# Mutating a minibinder against a PIN domain-containing protein

The target is a PIN domain-containing protein from Campylobacterales.

Target sequence: MIFLDTNILIEYLKGNKSITAQYSPNELFINDIVVMELYQGAKSKNDLRFIVNEISNFKILKTNDEIIKLATQLLKEYNLSHNMKMMDAIIVSTVMIYDIPLMTLNLKDFRYLDGVKLVDIR

Starting binder: MIIPFFKFYRPLQRKLRRLMKDYKKADRKDADKYKKKFEKELLKLVKRLVKDRGEKYDEKEARERIRALVEAKFELAALAQ

In silico complex, binder last:
Amino acid sequence: MIFLDTNILIEYLKGNKSITAQYSPNELFINDIVVMELYQGAKSKNDLRFIVNEISNFKILKTNDEIIKLATQLLKEYNLSHNMKMMDAIIVSTVMIYDIPLMTLNLKDFRYLDGVKLVDIR
Amino acid sequence: MIIPFFKFYRPLQRKLRRLMKDYKKADRKDADKYKKKFEKELLKLVKRLVKDRGEKYDEKEARERIRALVEAKFELAALAQ
Repeated sequence: MIFLDTNILIEYLKGNKSITAQYSPNELFINDIVVMELYQGAKSKNDLRFIVNEISNFKILKTNDEIIKLATQLLKEYNLSHNMKMMDAIIVSTVMIYDIPLMTLNLKDFRYLDGVKLVDIR
Repeated sequence: MIIPFFKFYRPLQRKLRRLMKDYKKADRKDADKYKKKFEKELLKLVKRLVKDRGEKYDEKEARERIRALVEAKFELAALAQ
């Protein structure tokens, strides 16, 4: 089971389907943070329709109060030292609580986090 | 004394991981036992998160909030077998 970061989904949407090809669809997860970031990046109504249709096959992990509270603790701990972004904190708290590996193109942004499983895609 | 959050969280995370490993090795008739143990340990996290916000901890409310998460976690672990 693998959680897909937003930048992975951007590559998928560009046509690079091979980036997730080694996994079955029921192993691939996103959350509403990833969905919101993808929608925020849409450049037209046609682009938004394409994004909606393409991501409809991914499973969505629910965000709950504990995930948000853990994300708040992550920002308290790591924002000043590592410039942790709010959306990354919620993604990290999600993968920490579900204890599933995070696939991302920005390994540098997460490698310092002891307790986050990272997928090596290099 | 209240220890820093991530010094509290790291050992708890390791214990939760160990419970999932033990569940995956266990007889399926014992699944409910592992769910209850996992829930009990996860409630320690909820209690700390709630109290760090200055909120009153209610174990019954907390158990209800995490129930869907615990069920999802064990459903996902069963699919990995």

All structures and effects on binding described here were computed, not measured.

## Contacts along binder helices 1 and 3

The first mutant combined F5R and K73R, and predicted affinity decreased sharply. F5, in binder helix 1, had rested against target L70 and Q73, while K73, in helix 3, had touched target Y98 and hydrogen-bonded to its backbone. The mutant could not be placed reliably. A charge beside leucine may have been costly, but the two effects could not be separated.

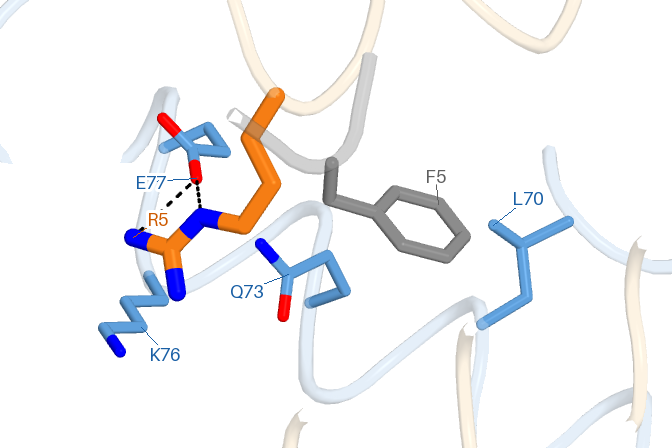
F5R near target L70, Q73, K76 and E77, with the old side chain gray, the new one orange and target residues blue. Each close-up shows one of several predicted models, with close polar atoms joined by dashes; a bond that most other predictions lack is treated as absent in the text.

F5M with L76K was also expected to reduce affinity greatly, leaving no dependable model of the complex. Methionine kept position 5 nonpolar, but lysine brought a charge to where helix 3 had met target M1 and F29. That greasy patch probably suits lysine poorly, although either mutation could have been responsible.

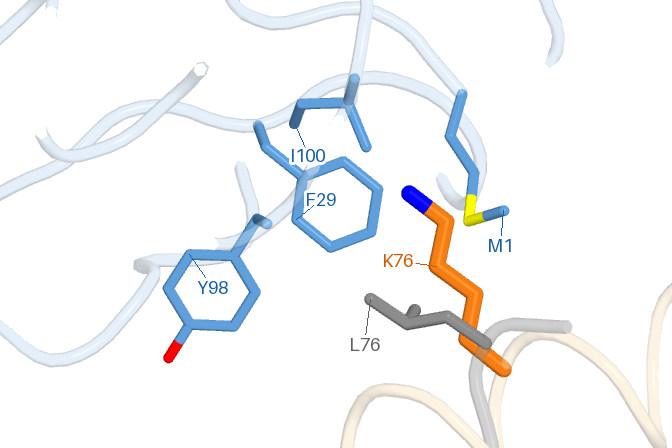
L76K overlaid on the earlier pose, beside target M1, F29, Y98 and I100.

With L69G, the modelled interface deteriorated severely. The helix 3 leucine had packed against target I97 and Y98, and without it the binding mode was uncertain. Glycine offers no side chain to cover those residues and may also have loosened the helix.

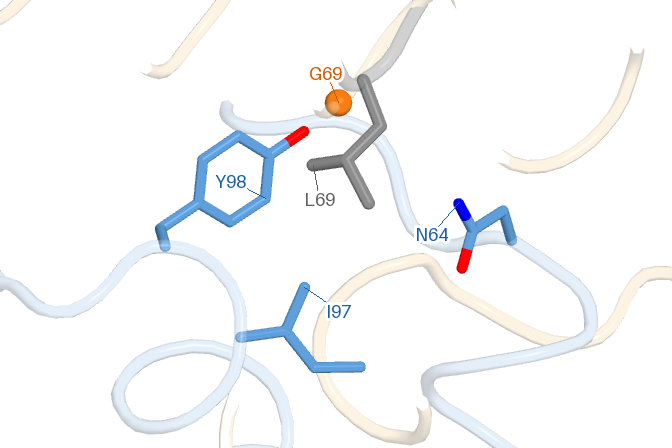
L69G overlaid on the earlier pose, beside target N64, I97 and Y98.

A80F was predicted to be very damaging. This alanine, near the end of helix 3, had only grazed target M1. Perhaps there was no room for a ring, but no trustworthy pose emerged to confirm a clash.

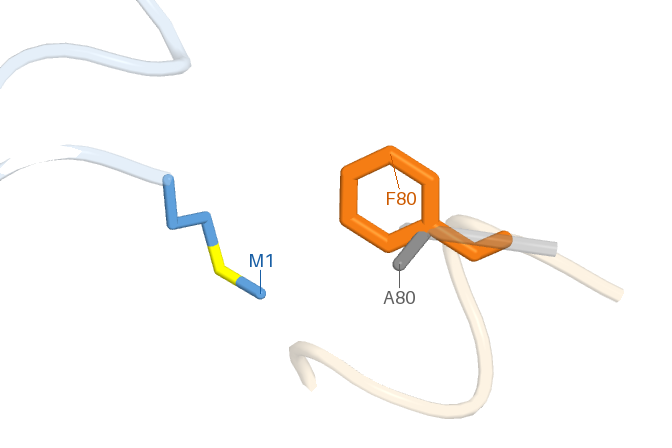
A80F overlaid on the earlier pose, beside target M1.

## Polar contacts and the supporting helices

Predicted affinity fell steeply when Q13N was paired with D52E. Q13 in helix 1 had hydrogen-bonded to the backbone of target G115, and D52 in helix 2 to target Q73. Both mutations preserved the chemistry while altering reach, which matters for hydrogen bonds, but the unresolved complex did not reveal whether either bond was the problem.

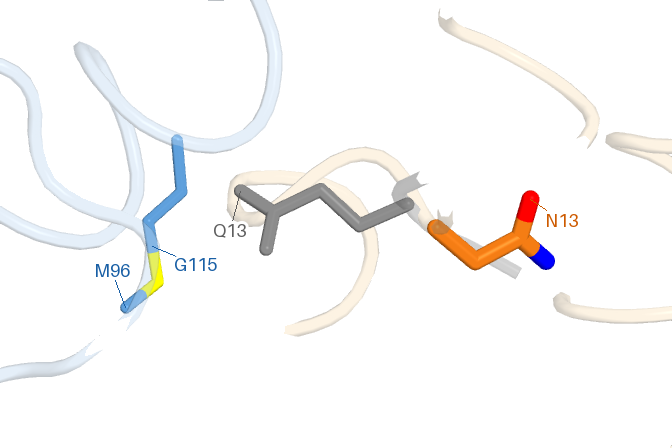
Q13N overlaid on the earlier pose, beside target M96 and G115.

A77P made the modelled interface much worse, with no clear docking arrangement. A77 had made no lasting contact with the target, so the effect was probably structural: proline lacks a backbone NH and could have distorted helix 3 right beside binder L76.

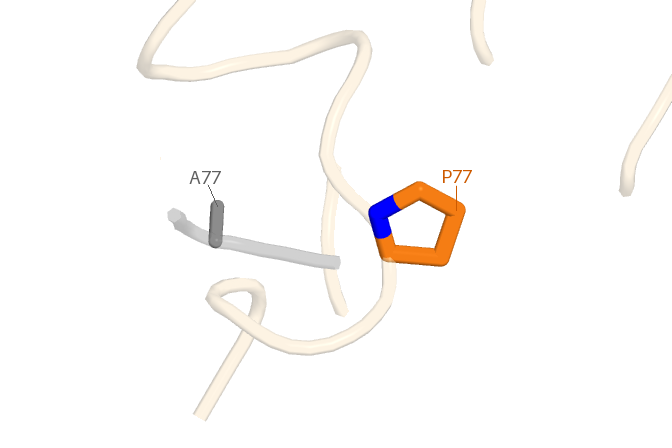
A77P overlaid on the earlier pose, with no target residue close enough to draw.

L43M, in helix 2, was expected to reduce affinity, though less drastically. The leucine had no persistent target partner, and the methionine mutant's position was uncertain. The contacts did not explain the loss.

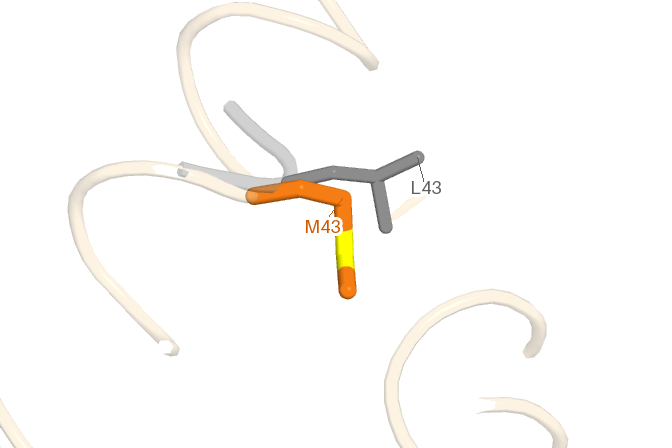
L43M, with no target residue close enough to draw.

## The nonpolar faces and the binder's N-terminus

Together, F6L and Y9L were predicted to be damaging. In helix 1, F6 had lain across target L70, Q73, L74, E77 and Y78, while Y9 had brushed target L70, M96 and I97. No convincing pose was found with the leucines. They may have covered this surface less well than the rings, though neither mutation was tested alone.

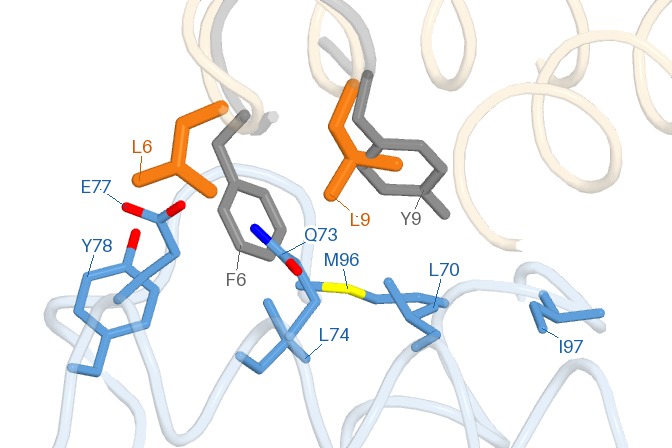
F6L and Y9L among target L70, Q73, L74, E77, Y78, M96 and I97.

L69N brought a large decrease in predicted affinity and an ill-defined complex. Asparagine is close to leucine in size, but its polar amide is a poor partner for target I97 and Y98. Taken with the glycine result, this suggested that position 69 needed nonpolar bulk.

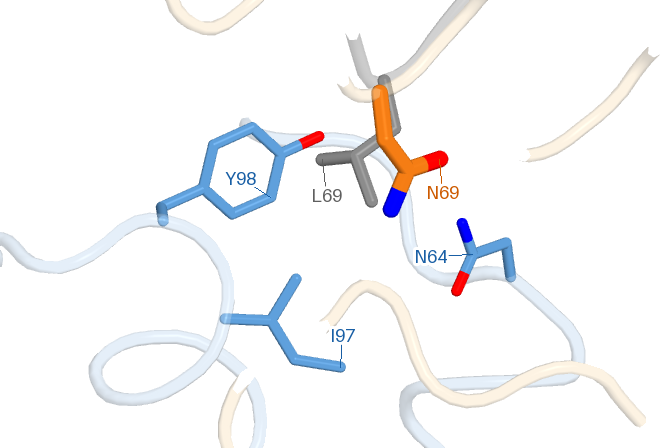
L69N overlaid on the earlier pose, beside target N64, I97 and Y98.

M1S, at the binder's N-terminus, was expected to enhance affinity greatly, and this mutant became the best design so far. Neither methionine nor serine held a steady target contact, but the binder shifted. Its F6 gained packing against target M96, and its Y9 settled onto target L70 and M96. Meanwhile, binder F5 left target L70 and Q73, and binder R10 stopped packing against target D114. The new seating may explain the gain, although why serine prompted it was unclear.

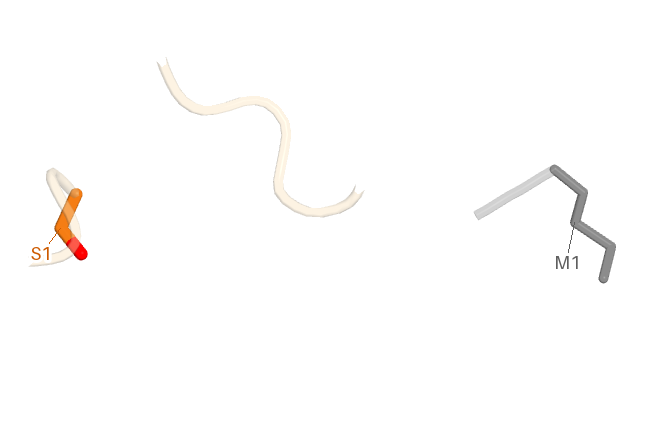
M1S, with the old binder overlaid on the new pose and no target residue close enough to draw.

## Around target residues 96 to 99

On the M1S background, Q13R was predicted to be highly damaging. In the shifted pose, the glutamine had hydrogen-bonded to the backbone of target M96 and I97 and leaned on target D99. Arginine might seem attractive beside an aspartate, but it gave no reliable pose. The longer side chain probably could not reproduce the amide's fit.

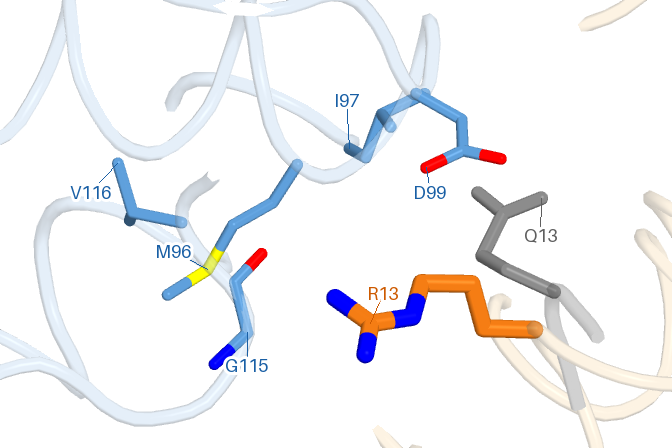
Q13R near target M96, I97, D99, G115 and V116.

The modelled interface also deteriorated badly with Y9V. The tyrosine had been packing against target L70 and M96, whereas the valine mutant could not be docked with certainty. Valine is short and a weak helix former, so both lost reach and a less stable helix 1 were plausible causes.

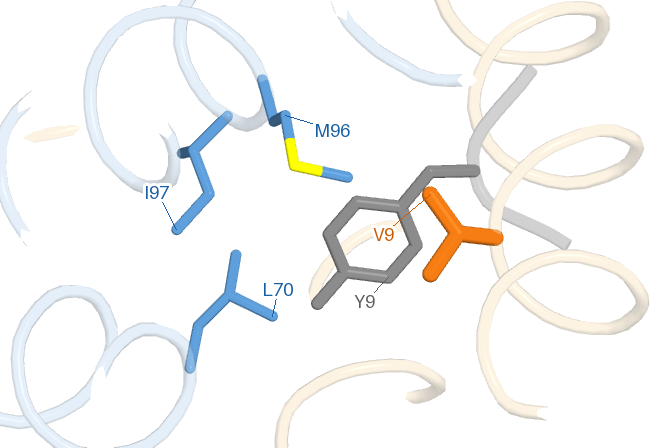
Y9V near target L70, M96 and I97.

L76I was expected to reduce affinity substantially. Isoleucine kept the leucine's contacts with target M1 and Y98 and added target F29, while binder A80 came to rest on target M1. The contacts did not account for the result, a reminder that touching more residues need not improve a design.

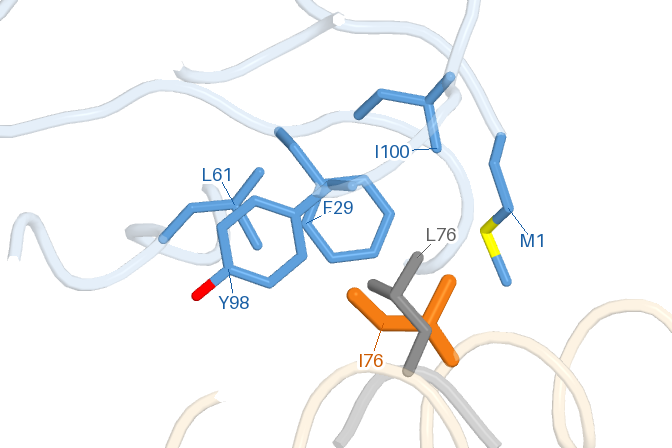
L76I near target M1, F29, L61, Y98 and I100.

Combining I2K with Q13R lowered predicted affinity sharply and left the pose undetermined. I2, in the binder's N-terminal loop, had no stable target contact. Since Q13R alone had fared similarly, disturbing the bonds to the target's M96 and I97 backbone could have been enough, and the lysine offered no evident rescue.

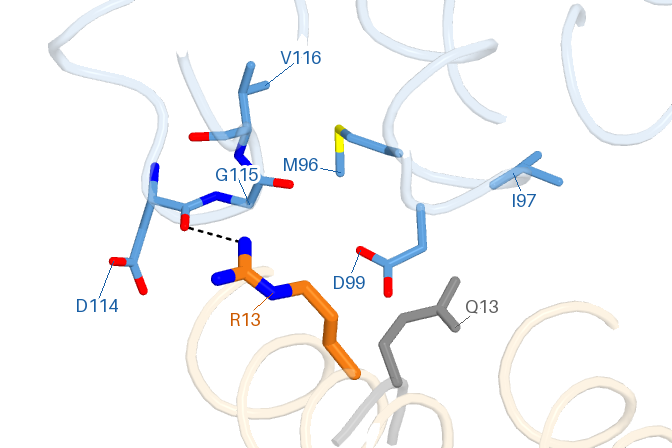
Q13R near target M96, I97, D99, D114, G115 and V116.

## Helix 2 and the packing of helices 1 and 3

Predicted affinity increased with E41K, which joined M1S in the best design so far. This helix 2 position had no steady target contact before or after, and the only contact change was binder Y9 losing its packing against target M96. The charge reversal may have acted through longer-range electrostatics or the binder's own fold, but the contacts offered no explanation.

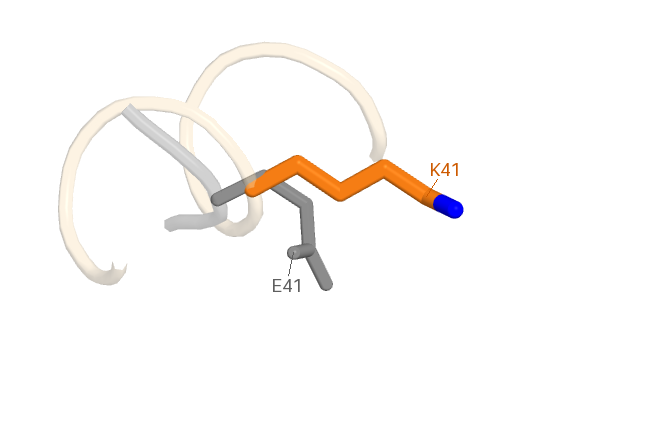
E41K, with no target residue close enough to draw.

A72V, in helix 3, was predicted to be damaging. Both alanine and valine packed against target I97 and Y98, and the loss persisted even though binder E64 was no longer close to the like-charged target E66. A branched side chain may have crowded this snug spot or strained the helix.

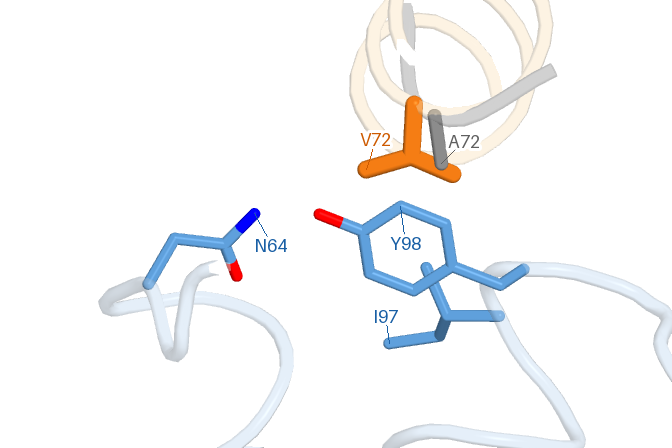
A72V near target N64, I97 and Y98.

The modelled interface improved with F6W plus L76I, and both were carried into the best design so far. Tryptophan retained target L70, L74, Y78 and M96 while giving up the polar Q73 and E77. Isoleucine kept target M1, F29 and Y98 and also reached L61 and I100. Binder K7 replaced R10 as the salt-bridge partner of target D114. Because L76I had fared poorly before, it was tempting to credit the larger ring, but F6W was never tested alone and the background now included E41K.

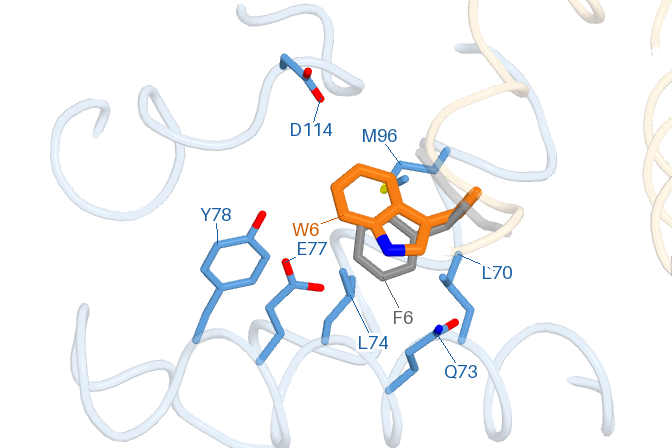
F6W among target L70, Q73, L74, E77, Y78, M96 and D114.

Q13Y caused a large drop in predicted affinity. Tyrosine still touched target D99 and hydrogen-bonded to the backbone of target M96, but the bond to I97 was gone. Binder W6 lost target L74 and Y78, the salt bridge to target D114 reverted from K7 to R10, and binder E75 gained packing against target K62. The ring seemed to have nudged helix 1 out of place, again pointing to a need for glutamine's particular shape.

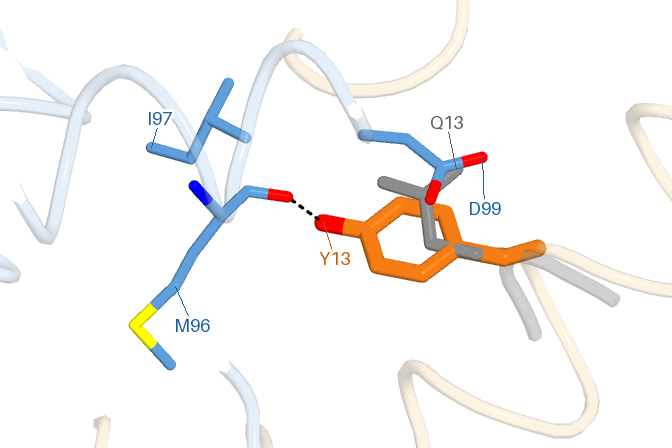
Q13Y near target M96, I97 and D99.

## The interface as a whole

The best design overall carried M1S, F6W, E41K and L76I. Its predicted affinity was far higher than the starting binder's, and its interface was modelled with confidence.

Final binder: SIIPFWKFYRPLQRKLRRLMKDYKKADRKDADKYKKKFEKKLLKLVKRLVKDRGEKYDEKEARERIRALVEAKFEIAALAQ

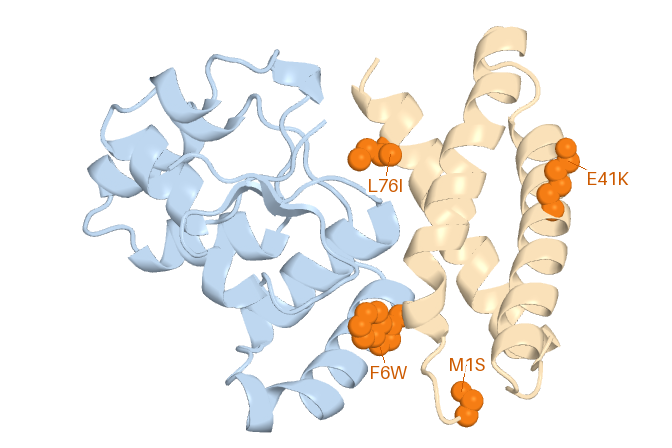
The final complex, with the target pale blue, the binder pale orange and the side chains that differ from the start as orange spheres.

The predictions favored nonpolar packing from two binder helices. Helix 1 did best with an aromatic residue at position 6, against target L70, L74, Y78 and M96, and with tyrosine kept at 9. Helix 3 called for leucine at 69 against target I97, and small alanines at 72, against target I97 and Y98, and at 80, against target M1. Position 76 suited an aliphatic side chain facing target M1, F29 and Y98, with isoleucine favored only in the design containing W6.

Among polar contacts, the models preferred glutamine at binder position 13, bonded to the backbone of target M96 and I97. The final design also had salt bridges from binder K7 to target D114, R17 and K73 to target D99, and R65 to target E66, though their individual worth was not isolated. Away from the interface, binder S1 and K41 were favored for unclear reasons.

The predictions argued against glycine or asparagine at binder position 69, valine at 9, extra bulk at 13, 72 or 80, and proline within helix 3. Charges at 5 and 76 also looked risky, although they were tried only alongside other mutations.